# Fitting a nanobody to a C2 domain

A phenylalanine sits on a strand of the target, sharing a nonpolar patch with isoleucine, valine and proline, with charged residues nearby. The target is the C2 domain of Caenorhabditis elegans 1-phosphatidylinositol 4,5-bisphosphate phosphodiesterase epsilon-1, and the binder is a nanobody. Every structure and every effect on binding described here is computed, not measured.

Target sequence: LLYNKFLPLSKDIAGHSALLLNLTIISGQHVYPNTHYASLYVEIEVIGIHNDCVREKSKVVQRNSVNPIWNHTTQLRIACVDLAFLRIAVCDSGQNGRVVAHRVVPVKCIRPGFRHLPLRTPTNLPI

Starting nanobody: DVQLQASGGGSVQAGGSLRLSCVASQNVSSFLFVGWYRQVPGSQRERVALIIDEHINYAGSVEGRFTISRDNAKNSIYLQMNNLKPEDSAVYYCRARDRNSYWGQGTQVTVSS

In silico complex, binder last:
Amino acid sequence: LLYNKFLPLSKDIAGHSALLLNLTIISGQHVYPNTHYASLYVEIEVIGIHNDCVREKSKVVQRNSVNPIWNHTTQLRIACVDLAFLRIAVCDSGQNGRVVAHRVVPVKCIRPGFRHLPLRTPTNLPI
Amino acid sequence: DVQLQASGGGSVQAGGSLRLSCVASQNVSSFLFVGWYRQVPGSQRERVALIIDEHINYAGSVEGRFTISRDNAKNSIYLQMNNLKPEDSAVYYCRARDRNSYWGQGTQVTVSS
């Protein structure tokens, strides 16, 4: 469950959209198949131009992989929205941060409000 | 460690085409994303094209002219460059990223007017 709020920024000189994204990662629901007691955290990453790139982690929720609640809030300043992707990854602290599920979305497609973000299992194969 | 080997650069007249290739020493499907970047002397590398999950993204200056693709069976990443312009002249680098970034050695593209 995600909550976001757009605060529009001035466009850059080249007319690219800019964005201040207030993002809260509230909780997960059944994010780790076949286990109930993994200790999970969320990694938030922006993939874009050099100055927009950022990677941060939430707190670890201990021994709850069914419905962990993180309530992790961050403010992401994105100067070049057209090149930016937001990656949300759920990681298993007990397995050295192994990614158990993730989703990548283009930043320009993110809408304000409460969202359920369907995650995918990470594989070594293309989606 | 992962090795990337870029090739396919060269000199071409404006309006011409080139195809860049990048061969990885391990499975390219294991990376979070793959892409092509370019750099002219005195500037930072800029992203030209990216494949991340099902998304493909291009810099505005090359959209419609360049096409990135991936061949998992050959562990290769390609950049088809059509309708080349002198401002496309640069060293082109392939990139693959998992937790770490891996860069090819670069291949020079020179476009004459």

Numbering runs sequentially along each chain, without an antibody scheme. Each candidate makes swaps in the template, the best design so far. Residues belong to the binder unless marked as the target's.

## 1. Ser30→Asp/His55→Arg/Asn57→Asp

What happens when Ser30→Asp/His55→Arg/Asn57→Asp adds charges to the binding loops CDR1 and CDR2?

Prediction: The candidate scores far below the template and has no reliable pose. His55 and Asn57 normally rest against the target's Phe85, while Ser30 has no steady contact. Charge beside that ring may be costly, but no single swap can be blamed.

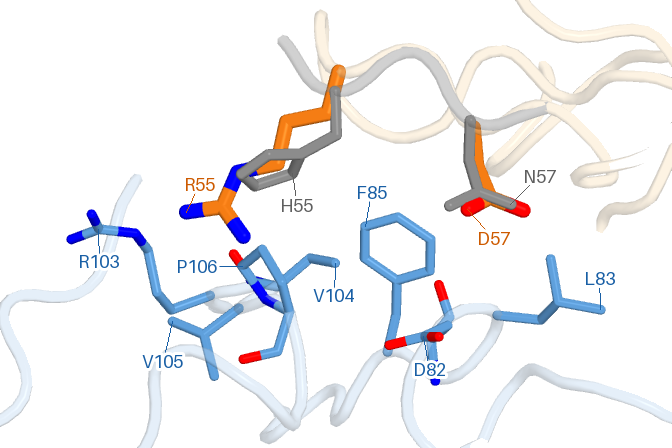
His55→Arg/Asn57→Asp is overlaid on the template's pose, with old side chains gray, new ones orange and target residues, including Asp82, Phe85 and Pro106, blue. Dashes in these pictures mark polar contacts in a single prediction; only those that persist from model to model count as bonds in the text.

## 2. Leu32→Asp

How does an acid in CDR1 fare, with Leu32→Asp?

Prediction: It is expected to reduce affinity sharply. Leu32 lies against the target's Arg87, and although aspartate offers the opposite charge, no convincing complex forms. Leucine probably uses the arginine as a surface to lean on.

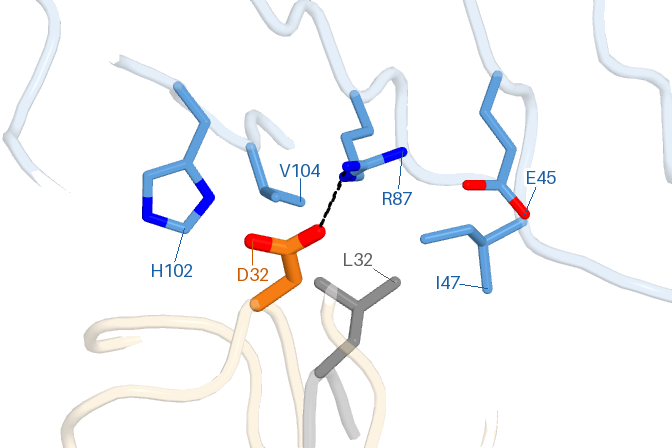
Leu32→Asp is shown with target Glu45, Ile47 and Arg87.

## 3. Asn57→Ile

Does CDR2 suit the nonpolar swap Asn57→Ile?

Prediction: The calculation strongly disfavors it. Isoleucine still meets target Phe85 but gives up contact with target Leu83 and a hydrogen bond to the backbone of target Asp82. Elsewhere, Arg99 loses its salt bridge to target Glu43. These losses need not be the cause, since the branched side chain may simply fit poorly.

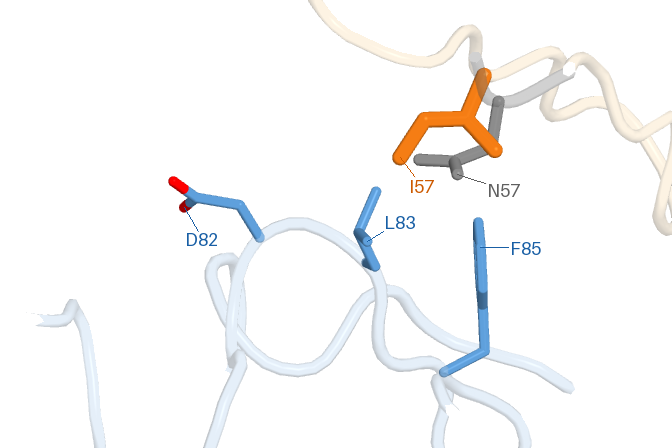
Asn57→Ile appears beside target Asp82, Leu83 and Phe85.

## 4. Leu50→Val

What does shortening a CDR2 side chain by Leu50→Val do?

Prediction: The swap is predicted to be highly deleterious, leaving the pose uncertain. Leu50 presses against target Phe85, and valine, though also nonpolar, may not reach the ring.

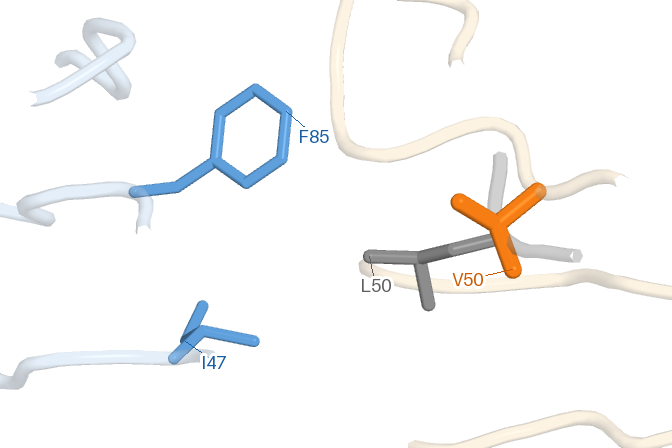
Leu50→Val is drawn with target Ile47 and Phe85.

## 5. Leu32→Gly

What if Leu32→Gly removes a side chain altogether?

Prediction: This candidate scores far below the template, with no dependable pose. Glycine has nothing to lay against target Arg87, and it may also loosen CDR1.

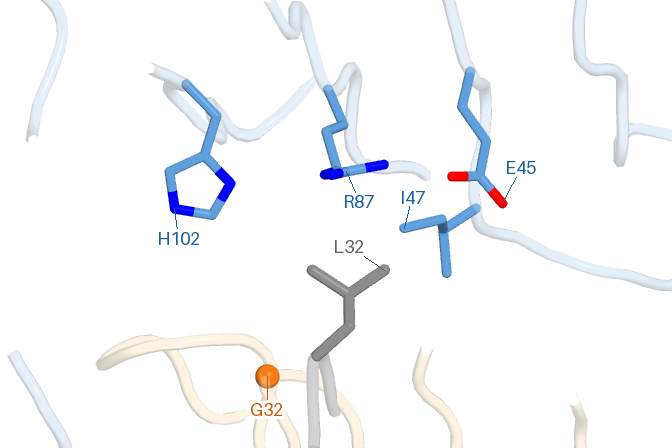
Leu32→Gly is overlaid on the template's pose near target Ile47 and Arg87.

## 6. Glu54→Trp

How does Glu54→Trp, trading charge for a large ring, affect CDR2?

Prediction: It is predicted to be neutral, and the template stays. Tryptophan rests against target Arg120 where glutamate forms a salt bridge, perhaps an even exchange. Arg99 again loses its bridge to target Glu43, suggesting that this pairing is dispensable.

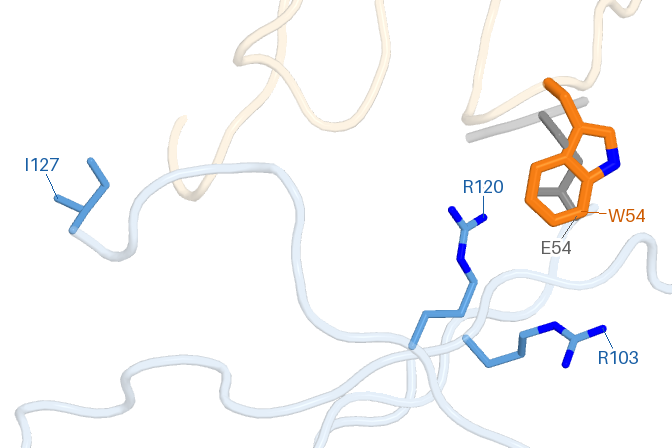
Glu54→Trp is shown with target Arg103, Arg120 and Ile127.

## 7. Ile52→Met/His55→Ala/Arg99→Gln

What follows when Ile52→Met/His55→Ala/Arg99→Gln alters CDR2 and CDR3 together?

Prediction: Affinity is expected to fall steeply, and the nanobody cannot be placed reliably. In the template, Ile52 touches target Phe85 and Val104, His55 touches target Phe85 and Pro106, and Arg99 pairs with target Glu43. Poorer coverage of the nonpolar patch is a plausible cause, though the swaps are not separated.

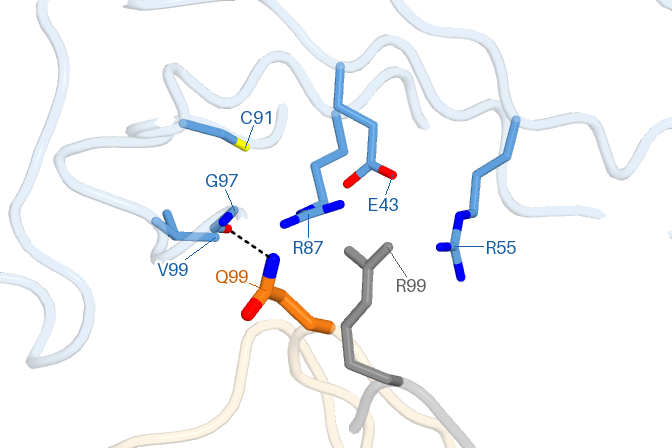
Arg99→Gln appears with target Glu43, Arg55 and Arg87.

## 8. Ser30→Thr/Asn57→Ser/Arg99→His

How does Ser30→Thr/Asn57→Ser/Arg99→His, with a swap in each CDR, compare?

Prediction: It scores above the template and replaces it. Thr30, like serine, has no steady partner. Ser57 keeps contact with target Phe85 but lets go of target Asp82 and Leu83. His99 forgoes the salt bridge to target Glu43, avoids arginine's like-charge encounter with target Arg55 and Lys57, and hydrogen-bonds to that Arg55 through its own backbone. Reduced repulsion may help, but the credit belongs to the set.

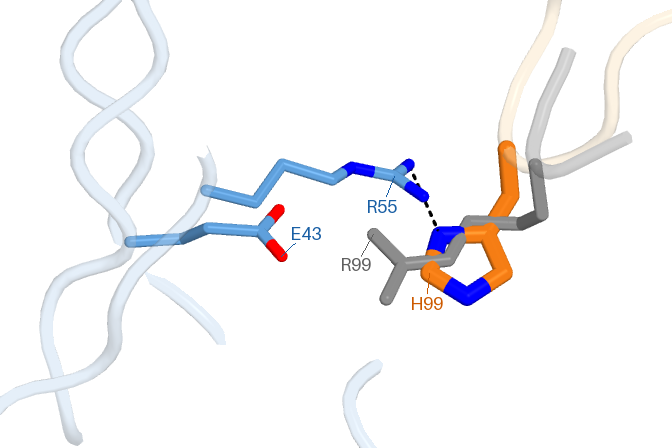
Arg99→His is drawn beside target Glu43 and Arg55.

## 9. Leu32→Ser

How does the new template respond to the small, polar swap Leu32→Ser?

Prediction: The calculation heavily disfavors it and finds no trustworthy pose. A short hydroxyl side chain apparently cannot replace leucine's broad contact with target Arg87.

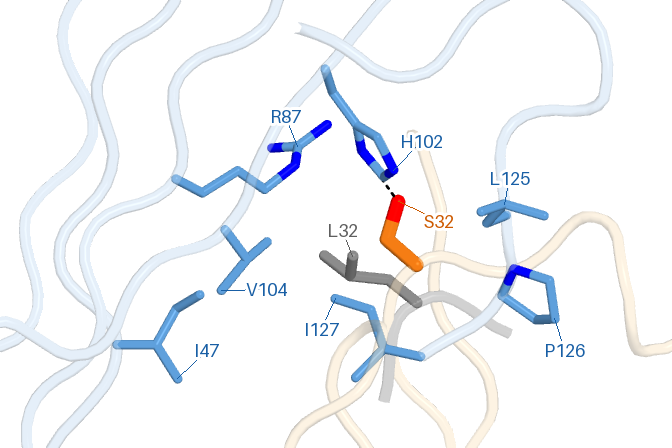
Leu32→Ser is shown with target Ile47, Arg87 and His102.

## 10. Glu54→Thr/Ser57→Thr/Ala59→Asp

What comes of Glu54→Thr/Ser57→Thr/Ala59→Asp, all within CDR2?

Prediction: The combination is predicted to be deleterious. Thr54 loses the salt bridge to target Arg120 and, unlike tryptophan, supplies no replacement contact, which may explain the decline. Thr57 still meets target Phe85, and Asp59, like alanine, only grazes target Leu83. A new contact between Ile52 and target Ile47 does not compensate.

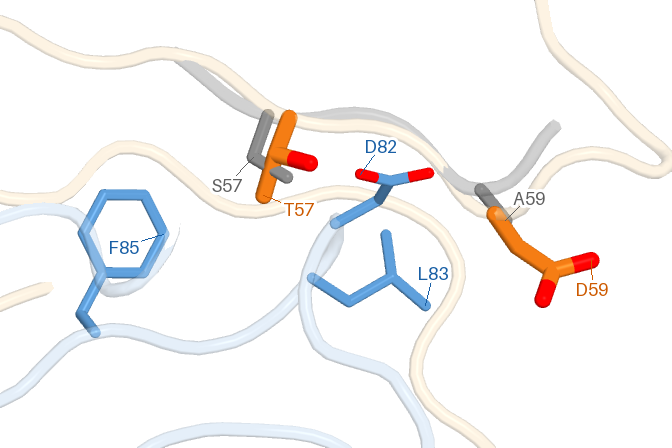
Ser57→Thr/Ala59→Asp appears with target Asp82, Leu83 and Phe85.

## 11. Leu32→Ser/Phe33→Tyr/Tyr58→Val

Does serine behave differently in company, as Leu32→Ser/Phe33→Tyr/Tyr58→Val?

Prediction: The candidate scores far below the template, its pose unresolved. Phe33 normally leans on target Ile47, while Tyr58 just brushes target Leu83. Leu32→Ser alone produces a large drop, so little can be learned about its companions.

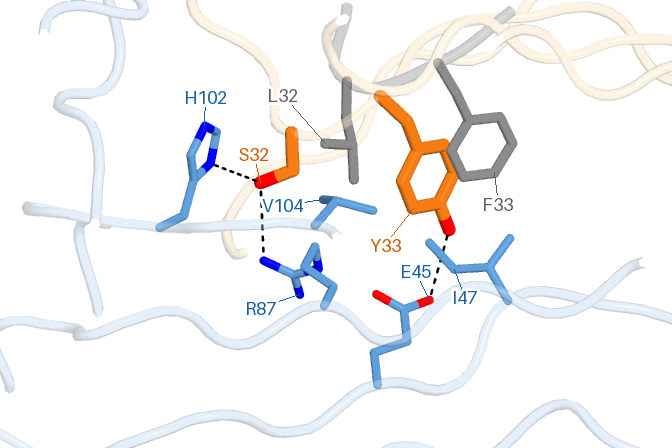
Leu32→Ser/Phe33→Tyr is drawn with target Glu45, Ile47 and Arg87.

## 12. Leu32→Ala

What about Leu32→Ala, which is small but stays nonpolar?

Prediction: It is expected to reduce affinity greatly, and no credible complex emerges. Together with aspartate, glycine and serine, alanine suggests that the contact with target Arg87 needs leucine's nonpolar bulk.

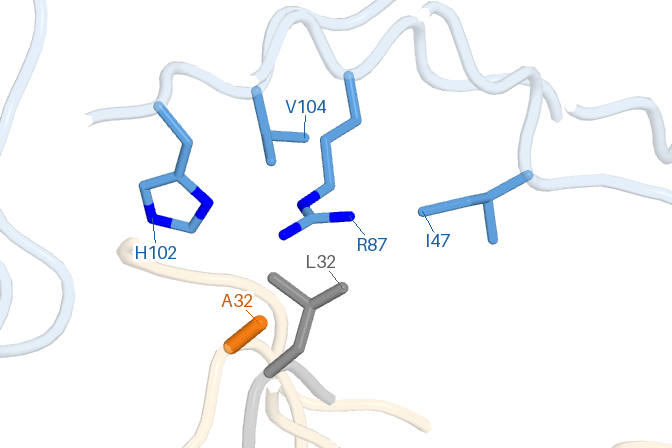
Leu32→Ala is shown near target Ile47, Arg87 and Val104.

## 13. His55→Tyr

What does exchanging one ring for another by His55→Tyr do?

Prediction: The swap is expected to enhance affinity and is carried into the template. Tyr55 has the same partners as histidine, target Phe85 and Pro106, so the contacts alone do not explain the gain. Its larger ring may cover them more fully.

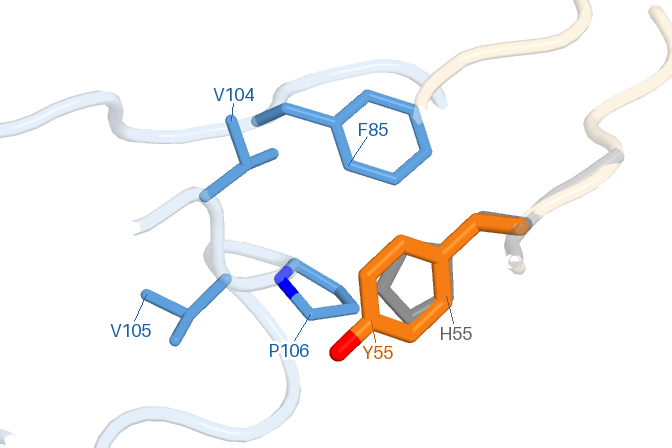
His55→Tyr appears beside target Phe85, Val104 and Pro106.

## 14. Glu54→Asp/Tyr55→Phe/Arg97→Gln

How does Glu54→Asp/Tyr55→Phe/Arg97→Gln fare, shortening an acid and removing a hydroxyl and a charge?

Prediction: It is strongly disfavored by the calculation, which settles on no clear pose. The swaps involve Glu54's salt bridge to target Arg120, the ring against target Phe85, and Arg97's salt bridge to target Glu45. Any of them could contribute.

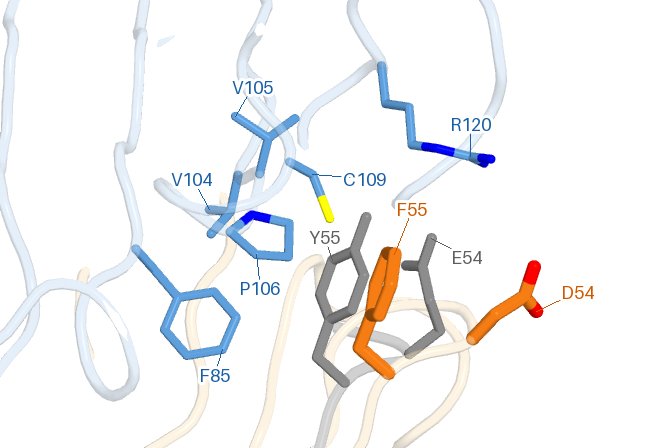
Glu54→Asp/Tyr55→Phe is drawn with target Phe85, Pro106 and Arg120.

## 15. Arg97→Asn

What happens when Arg97→Asn alone removes a positive charge from CDR3?

Prediction: The swap is predicted to be severely deleterious, leaving the pose in doubt. Arg97 lies near the target's positive Arg55 and Arg87, but its reach and salt bridge to target Glu45 seem to outweigh that repulsion. The same loss could account for candidate 14.

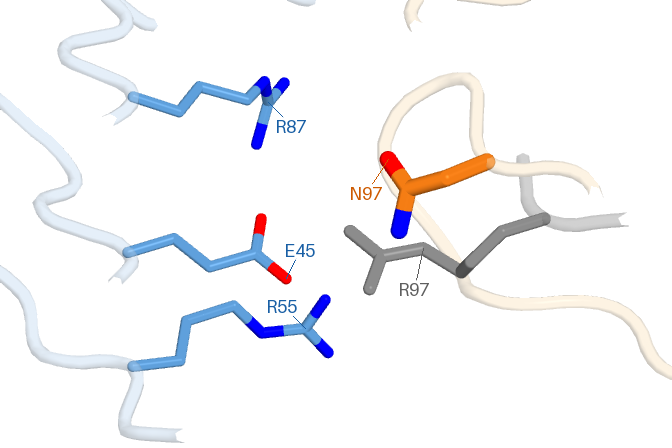
Arg97→Asn is shown among target Glu45, Arg55 and Arg87.

## 16. Ile56→Thr

Does the more polar Ile56→Thr make a difference in CDR2?

Prediction: It scores about level with the template, which is kept. Neither side chain makes steady contact with the target, which probably explains the tolerance.

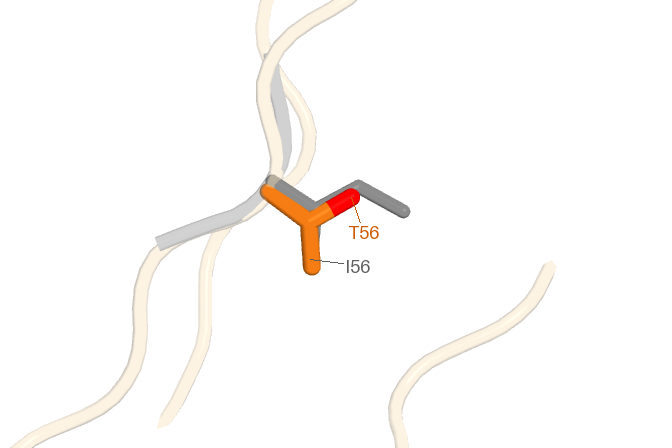
Ile56→Thr is shown with no target residue close enough to draw.

## What the target wants

The best design is candidate 13, which carries Ser30→Thr/His55→Tyr/Asn57→Ser/Arg99→His. It scores far above the start, and its interface is predicted with confidence.

Final nanobody: DVQLQASGGGSVQAGGSLRLSCVASQNVSTFLFVGWYRQVPGSQRERVALIIDEYISYAGSVEGRFTISRDNAKNSIYLQMNNLKPEDSAVYYCRARDHNSYWGQGTQVTVSS

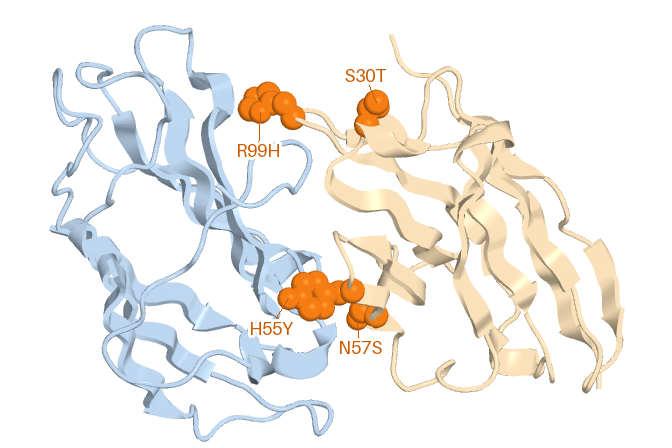
The final complex shows the target in pale blue and the binder in pale orange, with side chains changed from the start as orange spheres.

The predictions favor nonpolar cover around the target's Phe85, Val104 and Pro106, supplied by Leu50, Ile52 and a ring at position 55, where tyrosine outscores histidine. Small Ser57 fits alongside. Bulky Leu32 against target Arg87 and long, positive Arg97 paired with target Glu45 both appear essential.

Near target Arg120, position 54 accepts glutamate or tryptophan, while His99 is favored only as part of a combined change. The final model also has Phe33 against target Ile47, Asp53 paired with target Arg120, and framework Arg47 hydrogen-bonded to the backbone of target Leu83, though none is tested alone.

The calculations argue against shrinking Leu32 or Leu50, placing isoleucine at position 57, neutralizing Arg97 and, less certainly, bringing charges up to target Phe85.